Editing a minibinder against a Flavobacteriales DUF1573 domain-containing protein

Target sequence: MKKLFIGILSLAMITSCTFSDQGNNGDEITVEDIDPENPPVITFDNPDFDFGEVAVGAVVEHEFKFTNTGTGNLIIHDAKPSCGCTALKNWPKGAIKPGEGGSIPIEFTPSHSGEVTKTVSVITNCSPSVLKLQIKGNVIGG

Starting binder, 64 residues: HSEEEEKELEREFERIMAGFFRSLIRTLKELRKKGKLKKVNALDVMKFYFAFREIMREEFFANQ

Folding the sequences together gives this model.
């Protein structure tokens, strides 16, 4: 209870100081561009990627393509892969308007043979805010 | 906890944080409308929100 109360106080102080500064650039989205009553919806054309069979040491690349099918602006805060995957960090960083889309590229280099299942957690301003993508397949040779 | 209980806790946490996010955005927009704040960068709000959400997640699940 005390820790929760302290967190709330810190939020209030940070909000007052952090959000008053607009020193970054002139083409960034503002809080006015977010409609809390109309959240975005991130829709992937295929949230599951099966790379089939690859050899140990092969580089597996894929792009998870999505569209904002909601009525509000979509912001992707982060894409966190499970251990062994590299997020390429070149997903769209700004607002993604309703009807617009993009991709989340990933790279995976297996070091051991066997069946693989990996996840990528996509963190957005949707509800729920965490969506999981799946990468699976079989690694041979090793 | 059972898998069902963990799913219920996750839903409760998501509901709480979604409510907080909406209230945060509404409050910032109201302060902007009243002329009490300069232009507010939405990406900075998002960075703050998710940093705070991680702290709240640790506290929420630590009390289980």
């Amino acid at each position: 209870m005390k820790k929760l109360f302290i967190g709330i106080l810190s939020l209030a102080m940070i909000t007052s100081c952090t959000f008053s500064d607009q020193g970054n650039n002139g083409d960034e989205i503002t809080v006015e561009d977010i409609d809390p009553e109309n959240p975005p919806v991130i829709t992937f054309d295929n949230p599951d990627f099966d790379f089939g069979e690859v050899a140990v040491g092969a580089v597996v690349e894929h792009e998870f393509k999505f569209t904002n099918t909601g009525t509000g602006n979509l912001i992707i805060h982060d894409a966190k892969p499970s251990c062994g995957c590299t997020a390429l960090k070149n997903w769209p960083k700004g607002a993604i308007k309703p009807g617009e889309g993009g991709s989340i590229p990933i790279e995976f280099t297996p070091s051991h043979s066997g069946e693989v299942t990996k996840t990528v957690s996509v963190i957005t301003n949707c509800s729920p805010s965490v969506l999981k993508l799946q990468i699976k397949g079989n690694v041979i040779g090793g | 906890h059972s898998e069902e209980e963990e799913k219920e806790l996750e839903r409760e946490f998501e509901r709480i944080m979604a409510g907080f996010f909406r209230s945060l955005i509404r409050t910032l927009k109201e302060l902007r409308k009243k002329g009490k704040l300069k232009k507010v960068n939405a990406l900075d709000v998002m960075k703050f929100y998710f940093a705070f959400r991680e702290i709240m997640r640790e506290e929420f699940f630590a009390n289980q």

The site is mostly loop, with some helix and strand. Helix 1 of the binder lays F21, I25, L28 and K29 over a nonpolar patch made of target V31, I34 and P36. At its edges, binder R26 and R32 form salt bridges with target E37 and E32, respectively. Where the binder turns into helix 2, its V40 and A42 make backbone-to-backbone hydrogen bonds with target V31 and I29. Helix 2 then brings M46 and F50 against a surface that includes target I75, H77 and I123 to N125.

All structures and binding changes here are computed predictions, not experimental observations. Each candidate is built on the running best and compared with it, and every edit is in the binder.

Candidate 1. F48L leaves predicted binding about the same. The phenylalanine in helix 2 rests against target F19, while the smaller leucine finds no lasting partner. That aromatic contact apparently contributes little, and the starting design remains the running best.

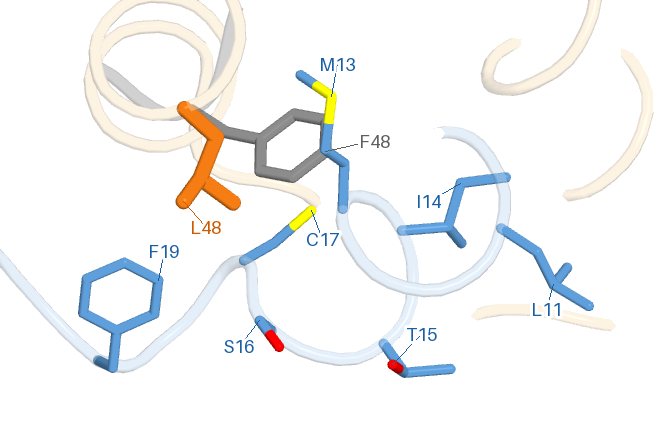
F48L near target I14, C17 and F19, with the old side chain gray, the new one orange and target residues blue. Throughout, dashed lines are the polar contacts of just the one model drawn; the text goes by what most predictions agree on, which may be fewer bonds.

Candidate 2. With L43H, the binder is predicted to bind more tightly. Leucine, near the start of helix 2, touches only target I29. Histidine keeps that contact, lies against target H77, and hydrogen bonds to both H77 and the backbone of target K93. A ring with polar nitrogens can use partners that leucine cannot, which probably outweighs the contacts lost at binder A42, F48 and F50. H43 is carried forward.

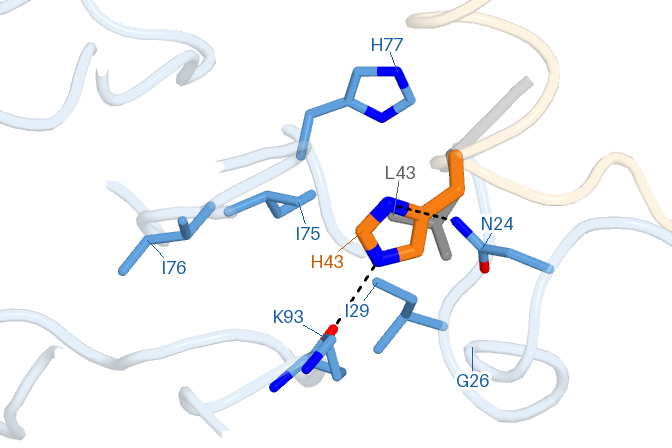
L43H with target I29, H77 and K93.

Candidate 3. F21Y and L24F together make predicted binding weaker. In helix 1, F21 meets target I34 and N125, but tyrosine keeps only N125, and binder M46 also loses target T124. Position 24 has no persistent target contact with either side chain. The added hydroxyl may sit poorly beside the nonpolar patch, though the bulkier F24 could also disturb the binder's own packing. Neither edit is kept.

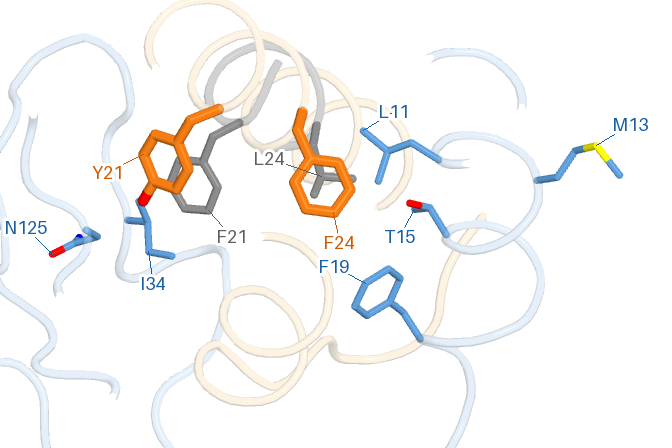
F21Y and L24F with target F19, I34 and N125.

Candidate 4. E12P comes with V45I, and computed binding goes down. I45 in helix 2 gains a contact with target V31, while binder F50 loses target H77. Position 12 stays out of the interface, but proline lacks the backbone NH that a helix needs, so strain in helix 1 is a plausible cause. The two effects cannot be separated, and both edits are dropped.

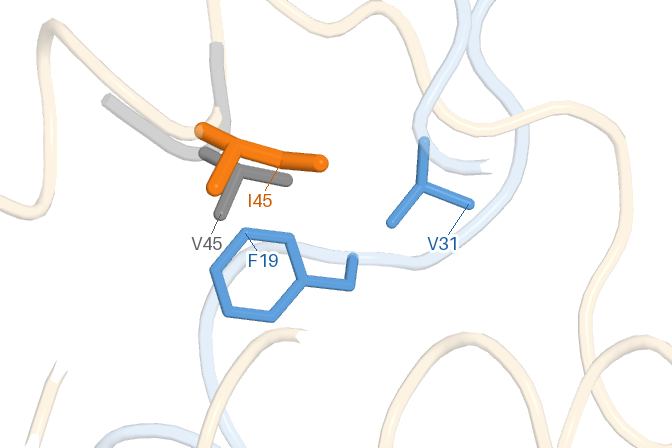
V45I with target F19 and V31.

Candidate 5. The pair N41P and R53Y is predicted to stabilize the complex. Loop position 41 only grazes the target before and after. In helix 2, R53 by now hardly reaches target S129, whereas tyrosine lies against both S129 and V130. The pose shifts: binder Y49 gains a hydrogen bond to target S129, binder F50 trades target H77 and S129 for V130, and binder M46 leaves target I75. The broad ring of Y53 looks the likelier contributor, but neither edit is tested alone. Both join the running best.

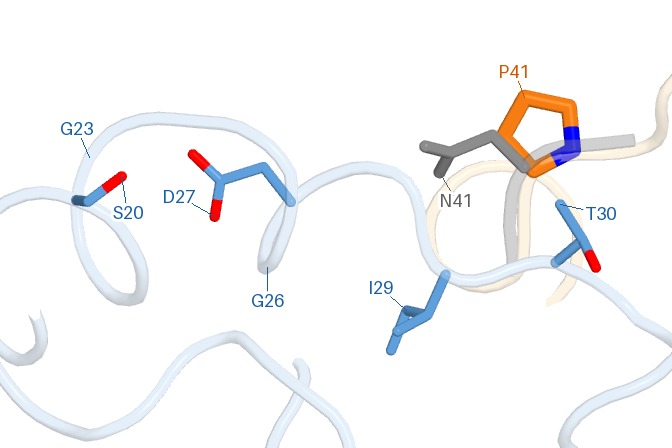
N41P with target D27, I29 and T30.

Candidate 6. R26K plus P41K makes no appreciable difference to computed binding. Lysine at 26 preserves the contact with target P36 and the salt bridge with target E37, so either positive side chain seems to serve. K41 skims the target much as proline does, suggesting that proline is not essential there. The running best keeps R26 and P41.

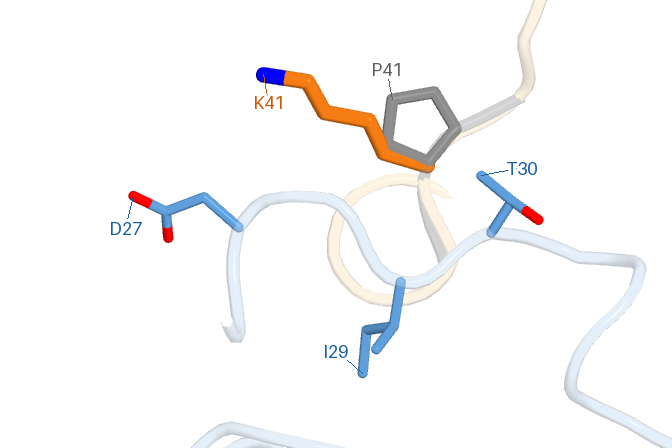
P41K with target D27, I29 and T30.

Candidate 7. With A42I and M46G, predicted binding is much weaker. I42 keeps the backbone hydrogen bond to target I29 and adds contacts with target V31, I34 and I75. Glycine, however, gives up methionine's hold on target H77, T124 and N125. The binder shifts, and its F21, I25 and H43 each lose a nonpolar contact. Glycine may leave a hollow and loosen helix 2, and the branched isoleucine may wedge the partners apart. Both edits are discarded.

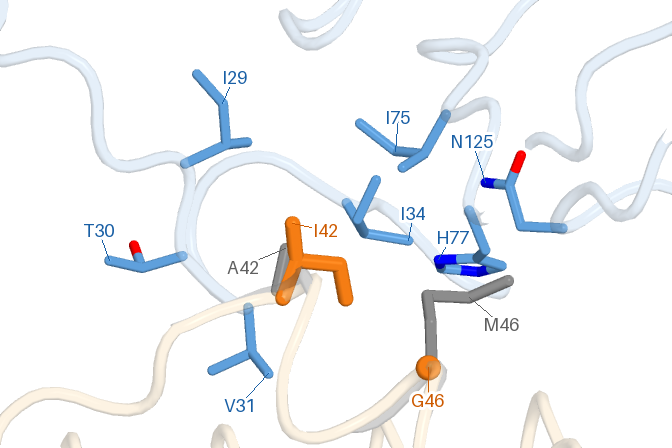
A42I and M46G with target I29, V31, I34, I75, H77 and N125.

Candidate 8. The binder carrying E14M and R22V is predicted to bind more weakly. E14 in helix 1 lies against target P128 and hydrogen bonds to the backbone of target S129. Methionine loses that bond and only brushes P128. Valine at 22 still touches target P36. Contacts elsewhere rearrange, including loss of the bond from binder Y49 to target S129. The local changes point to position 14 without isolating it, and the running best stands.

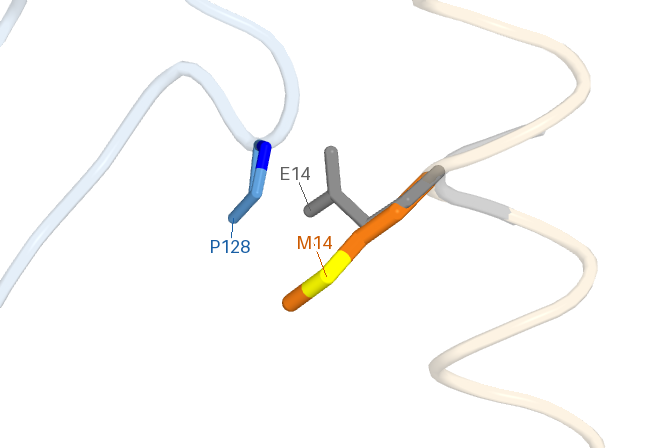
E14M beside target P128, with the old binder laid onto the new pose.

Candidate 9. E14L on its own is predicted to destabilize the complex. Leucine keeps none of glutamate's contacts, and the pose moves. Binder Y49 and Y53 let go of target S129, and new contacts at binder M46, F48 and F50 apparently fail to compensate. This single edit suggests that the loop at target P128 and S129 prefers a hydrogen-bonding partner to a purely nonpolar one. E14 stays.

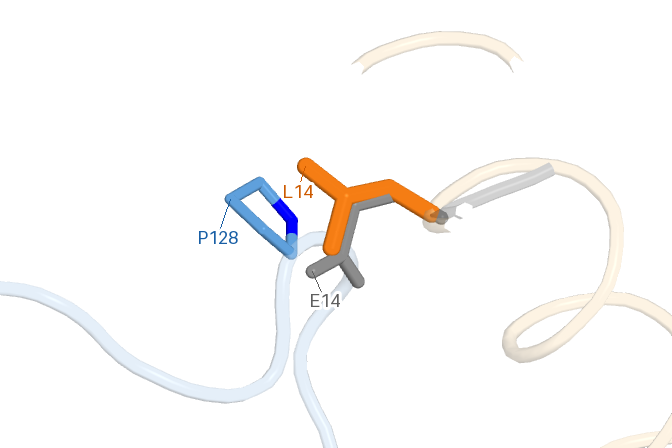
E14L beside target P128, with the old binder superimposed on the new pose.

Candidate 10. When E14M is combined with R32N, computed binding goes down. Methionine again loses the bond to the target S129 backbone. At the far end of helix 1, asparagine replaces the salt bridge to target E32 with a hydrogen bond from a neutral side chain. Since every candidate lacking E14 has fared worse, any separate cost of R32N is unclear. Neither edit is adopted.

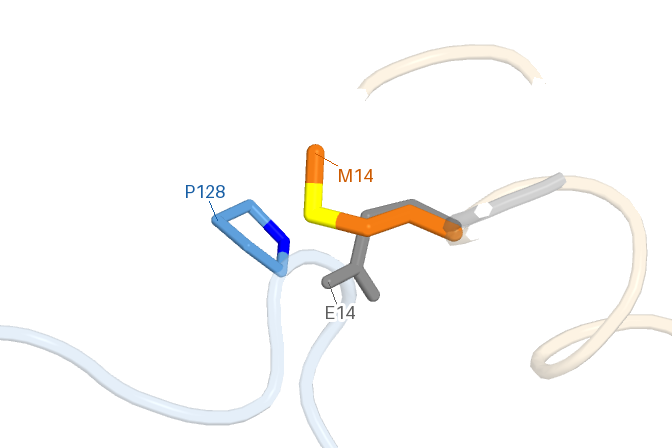
E14M and target P128, with the old binder overlaid on the new pose.

Candidate 11. V40F with K47T is predicted to bind far more weakly. F40 keeps the loop's backbone hydrogen bond with target V31, but its side chain leaves V31 for target C17. The pose shifts, and binder Y49 and Y53 lose target S129. Position 47 has only a glancing contact with target H77 either way. The ring may be too large for valine's place, although threonine, a poorer helix former than lysine, could share the blame. The running best is unchanged.

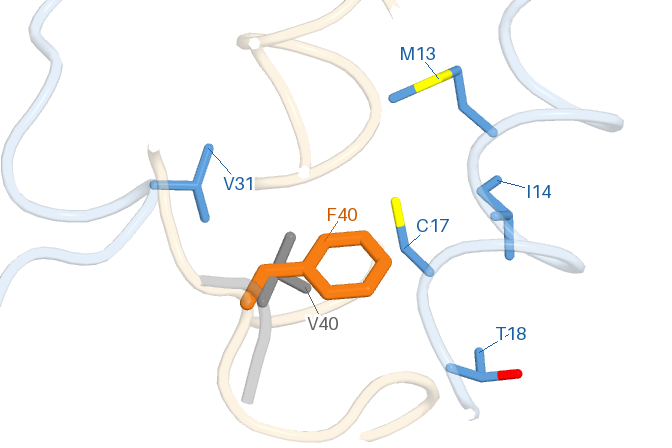
V40F with target C17 and V31, the old binder laid onto the new pose.

Candidate 12. With K39L and P41T, computed binding goes down sharply. Leucine keeps the loop's contact with target T30 but cannot reproduce lysine's salt bridge to target E28. T41 remains at the fringe of the interface. Nearby, binder H43 loses its contact with target I29 and its hydrogen bond to target H77, while binder V45 and F48 gain nonpolar contacts. The lost charge pair and the disturbance of H43 are both plausible causes, and the edits are set aside.

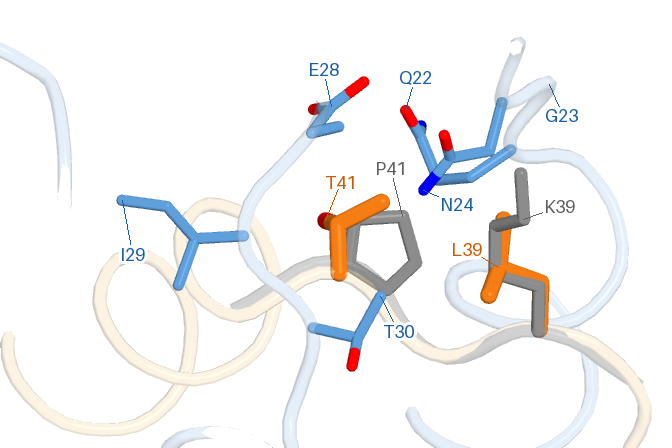
K39L and P41T with target N24, E28, I29 and T30, the old binder overlaid on the new pose.

Candidate 13. With K29L and F50H, predicted binding is stronger. Lysine in helix 1 touches target V31 and hydrogen bonds to the backbone of target I34. Leucine gives up that bond but fits against target V31, E32 and P36, which plausibly covers the nonpolar patch better. H50 keeps target I123 and loses V130. In the shifted pose, binder M46 regains target I75, while binder Y49 and Y53 lose target S129, so those links appear dispensable. Both edits are carried forward, with their individual shares unknown.

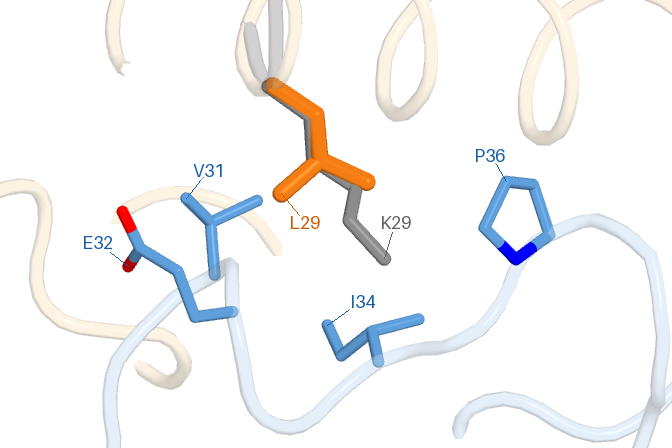
K29L with target V31, E32, I34 and P36, the old binder superimposed on the new pose.

Candidate 14. R22Q and L28Y are together predicted to destabilize the complex. Glutamine keeps the contact with target P36 and adds a hydrogen bond to its backbone. L28 touches target F19 and V31, whereas tyrosine retains only V31. The pose changes, and binder H43 loses its bond to target K93. Tyrosine may be too bulky here, but a cost from removing arginine is also possible. Neither edit is retained.

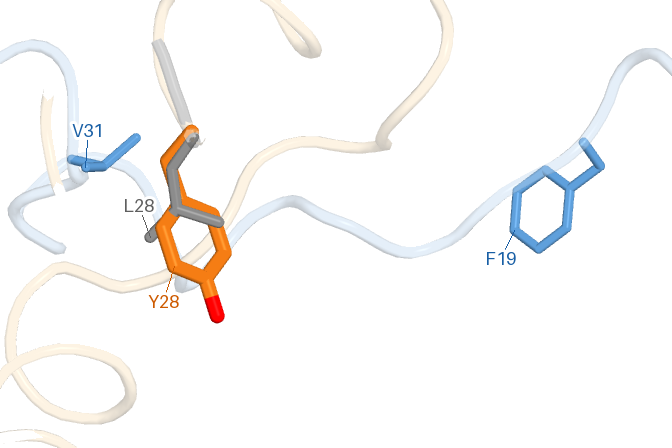
L28Y with target F19 and V31.

Candidate 15. R22Y plus H43R gives weaker predicted binding. Y22 still meets target P36. Arginine at 43 loses histidine's hydrogen bonds and its contact with target I29, and merely skirts target F19, D21 and H77. The binder moves, taking its M46 off target I75. A long, flexible side chain seems a poor substitute for the compact ring, though R22Y may contribute too. The running best stays as it is.

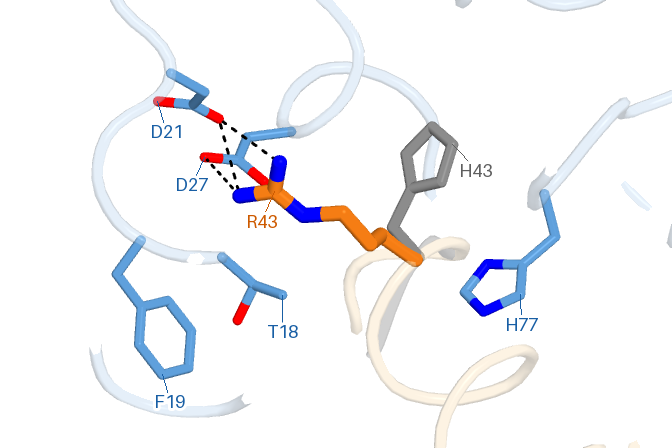
H43R with target F19, D21 and H77, the old binder laid onto the new pose.

Candidate 16. The binder with R22Q and L29A is predicted to bind much more weakly. Q22 again bonds to the backbone of target P36. Alanine is too short to reach target E32 and P36 and scarcely meets V31, and the pose shifts. The drop is larger than in candidate 14, which shares R22Q, suggesting that leucine's coverage of this patch matters. Both edits are rejected.

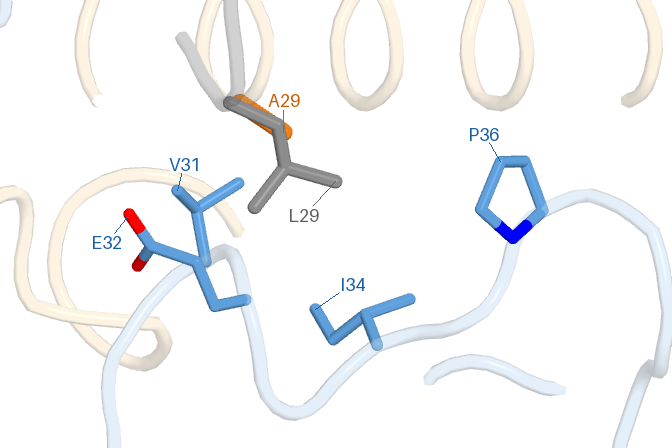
L29A with target V31, E32, I34 and P36.

Candidate 17. K38G leaves computed binding essentially level. This loop position has no sustained target contact as either lysine or glycine, so there seems to be little to gain or lose. K38 is kept.

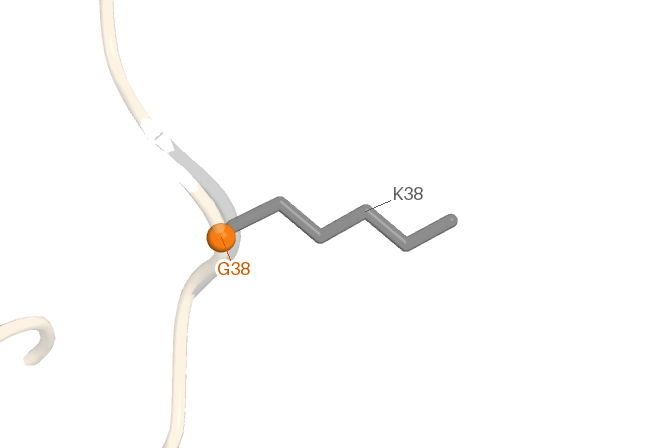
K38G, with no target residue close enough to be drawn.

Candidate 18. With E3P and A18G, predicted binding is about unchanged. Position 3 does not engage the target, and position 18 only brushes target S127 in either form. Proline is generally easier to accommodate in a helix's first turn than further in, which may explain the contrast with candidate 4. The edits are not carried forward.

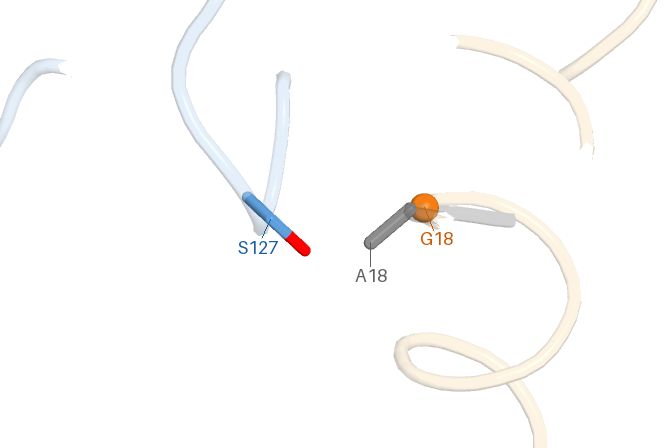
A18G with target S127.

Candidate 19. E6R has little effect on predicted binding. Neither side chain makes a lasting target contact from this early part of helix 1, which probably explains why reversing the charge is tolerated. The running best keeps E6.

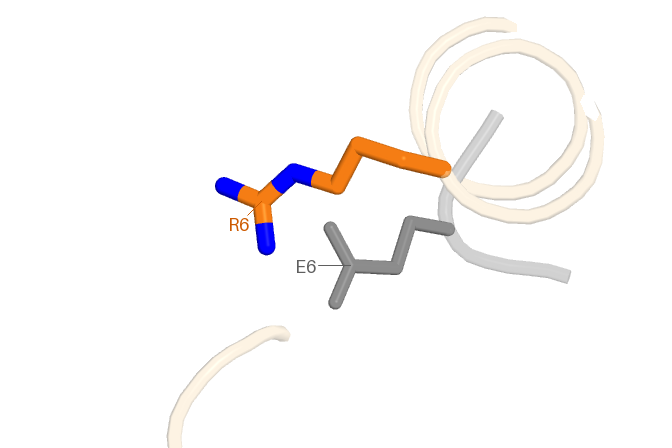
E6R, with no target residue near enough to be shown.

The overall best is candidate 13, which carries K29L, N41P, L43H, F50H and R53Y. It is predicted to bind far more tightly than the starting design, and its interface is modelled with confidence.

Final sequence: HSEEEEKELEREFERIMAGFFRSLIRTLLELRKKGKLKKVPAHDVMKFYHAFYEIMREEFFANQ

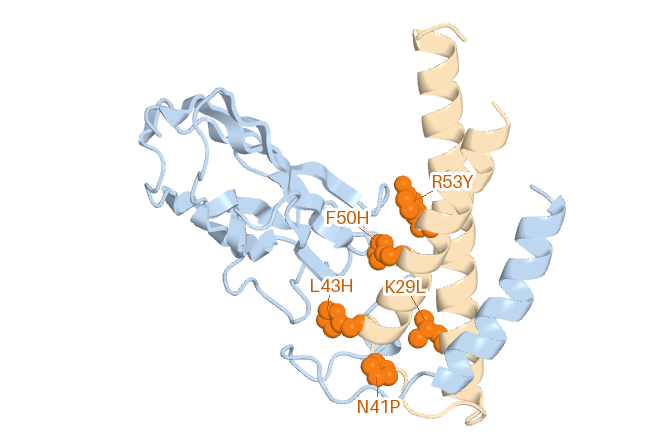
The whole final complex, with the target pale blue, the binder pale orange and side chains that differ from the start as orange spheres.

So what does this target want? The predictions favor close nonpolar coverage of target V31, I34 and P36, supplied by binder F21, I25, L28 and L29. Positive side chains at binder 26 and 32 complement the flanking target E37 and E32, with lysine apparently as acceptable as arginine at 26. At the turn, they favor compact V40 and A42 on the binder, whose backbones pair with target V31 and I29. In helix 2, binder M46 spans target I75, H77, T124 and N125, and binder H50 meets target I123.

The clearest evidence, from single edits, concerns polar positions. Histidine is favored over leucine at binder 43, where it bonds to target H77 and K93, and glutamate is favored over leucine at binder 14, beside target P128. Binder L29, P41, H50 and Y53 arrive only in pairs, and P41 and Y53 have no firm target contact in the final model.

The predictions argue against nonpolar replacements at binder 14. On the less certain evidence of paired edits, they also argue against shrinking binder 29 or 46, enlarging 21, 28, 40 or 42, replacing R22 or K39, putting arginine at 43, and placing proline well inside helix 1. Edits at binder 3, 6, 18, 38 and 48 leave predicted binding about where it is, so those positions appear to offer the most freedom.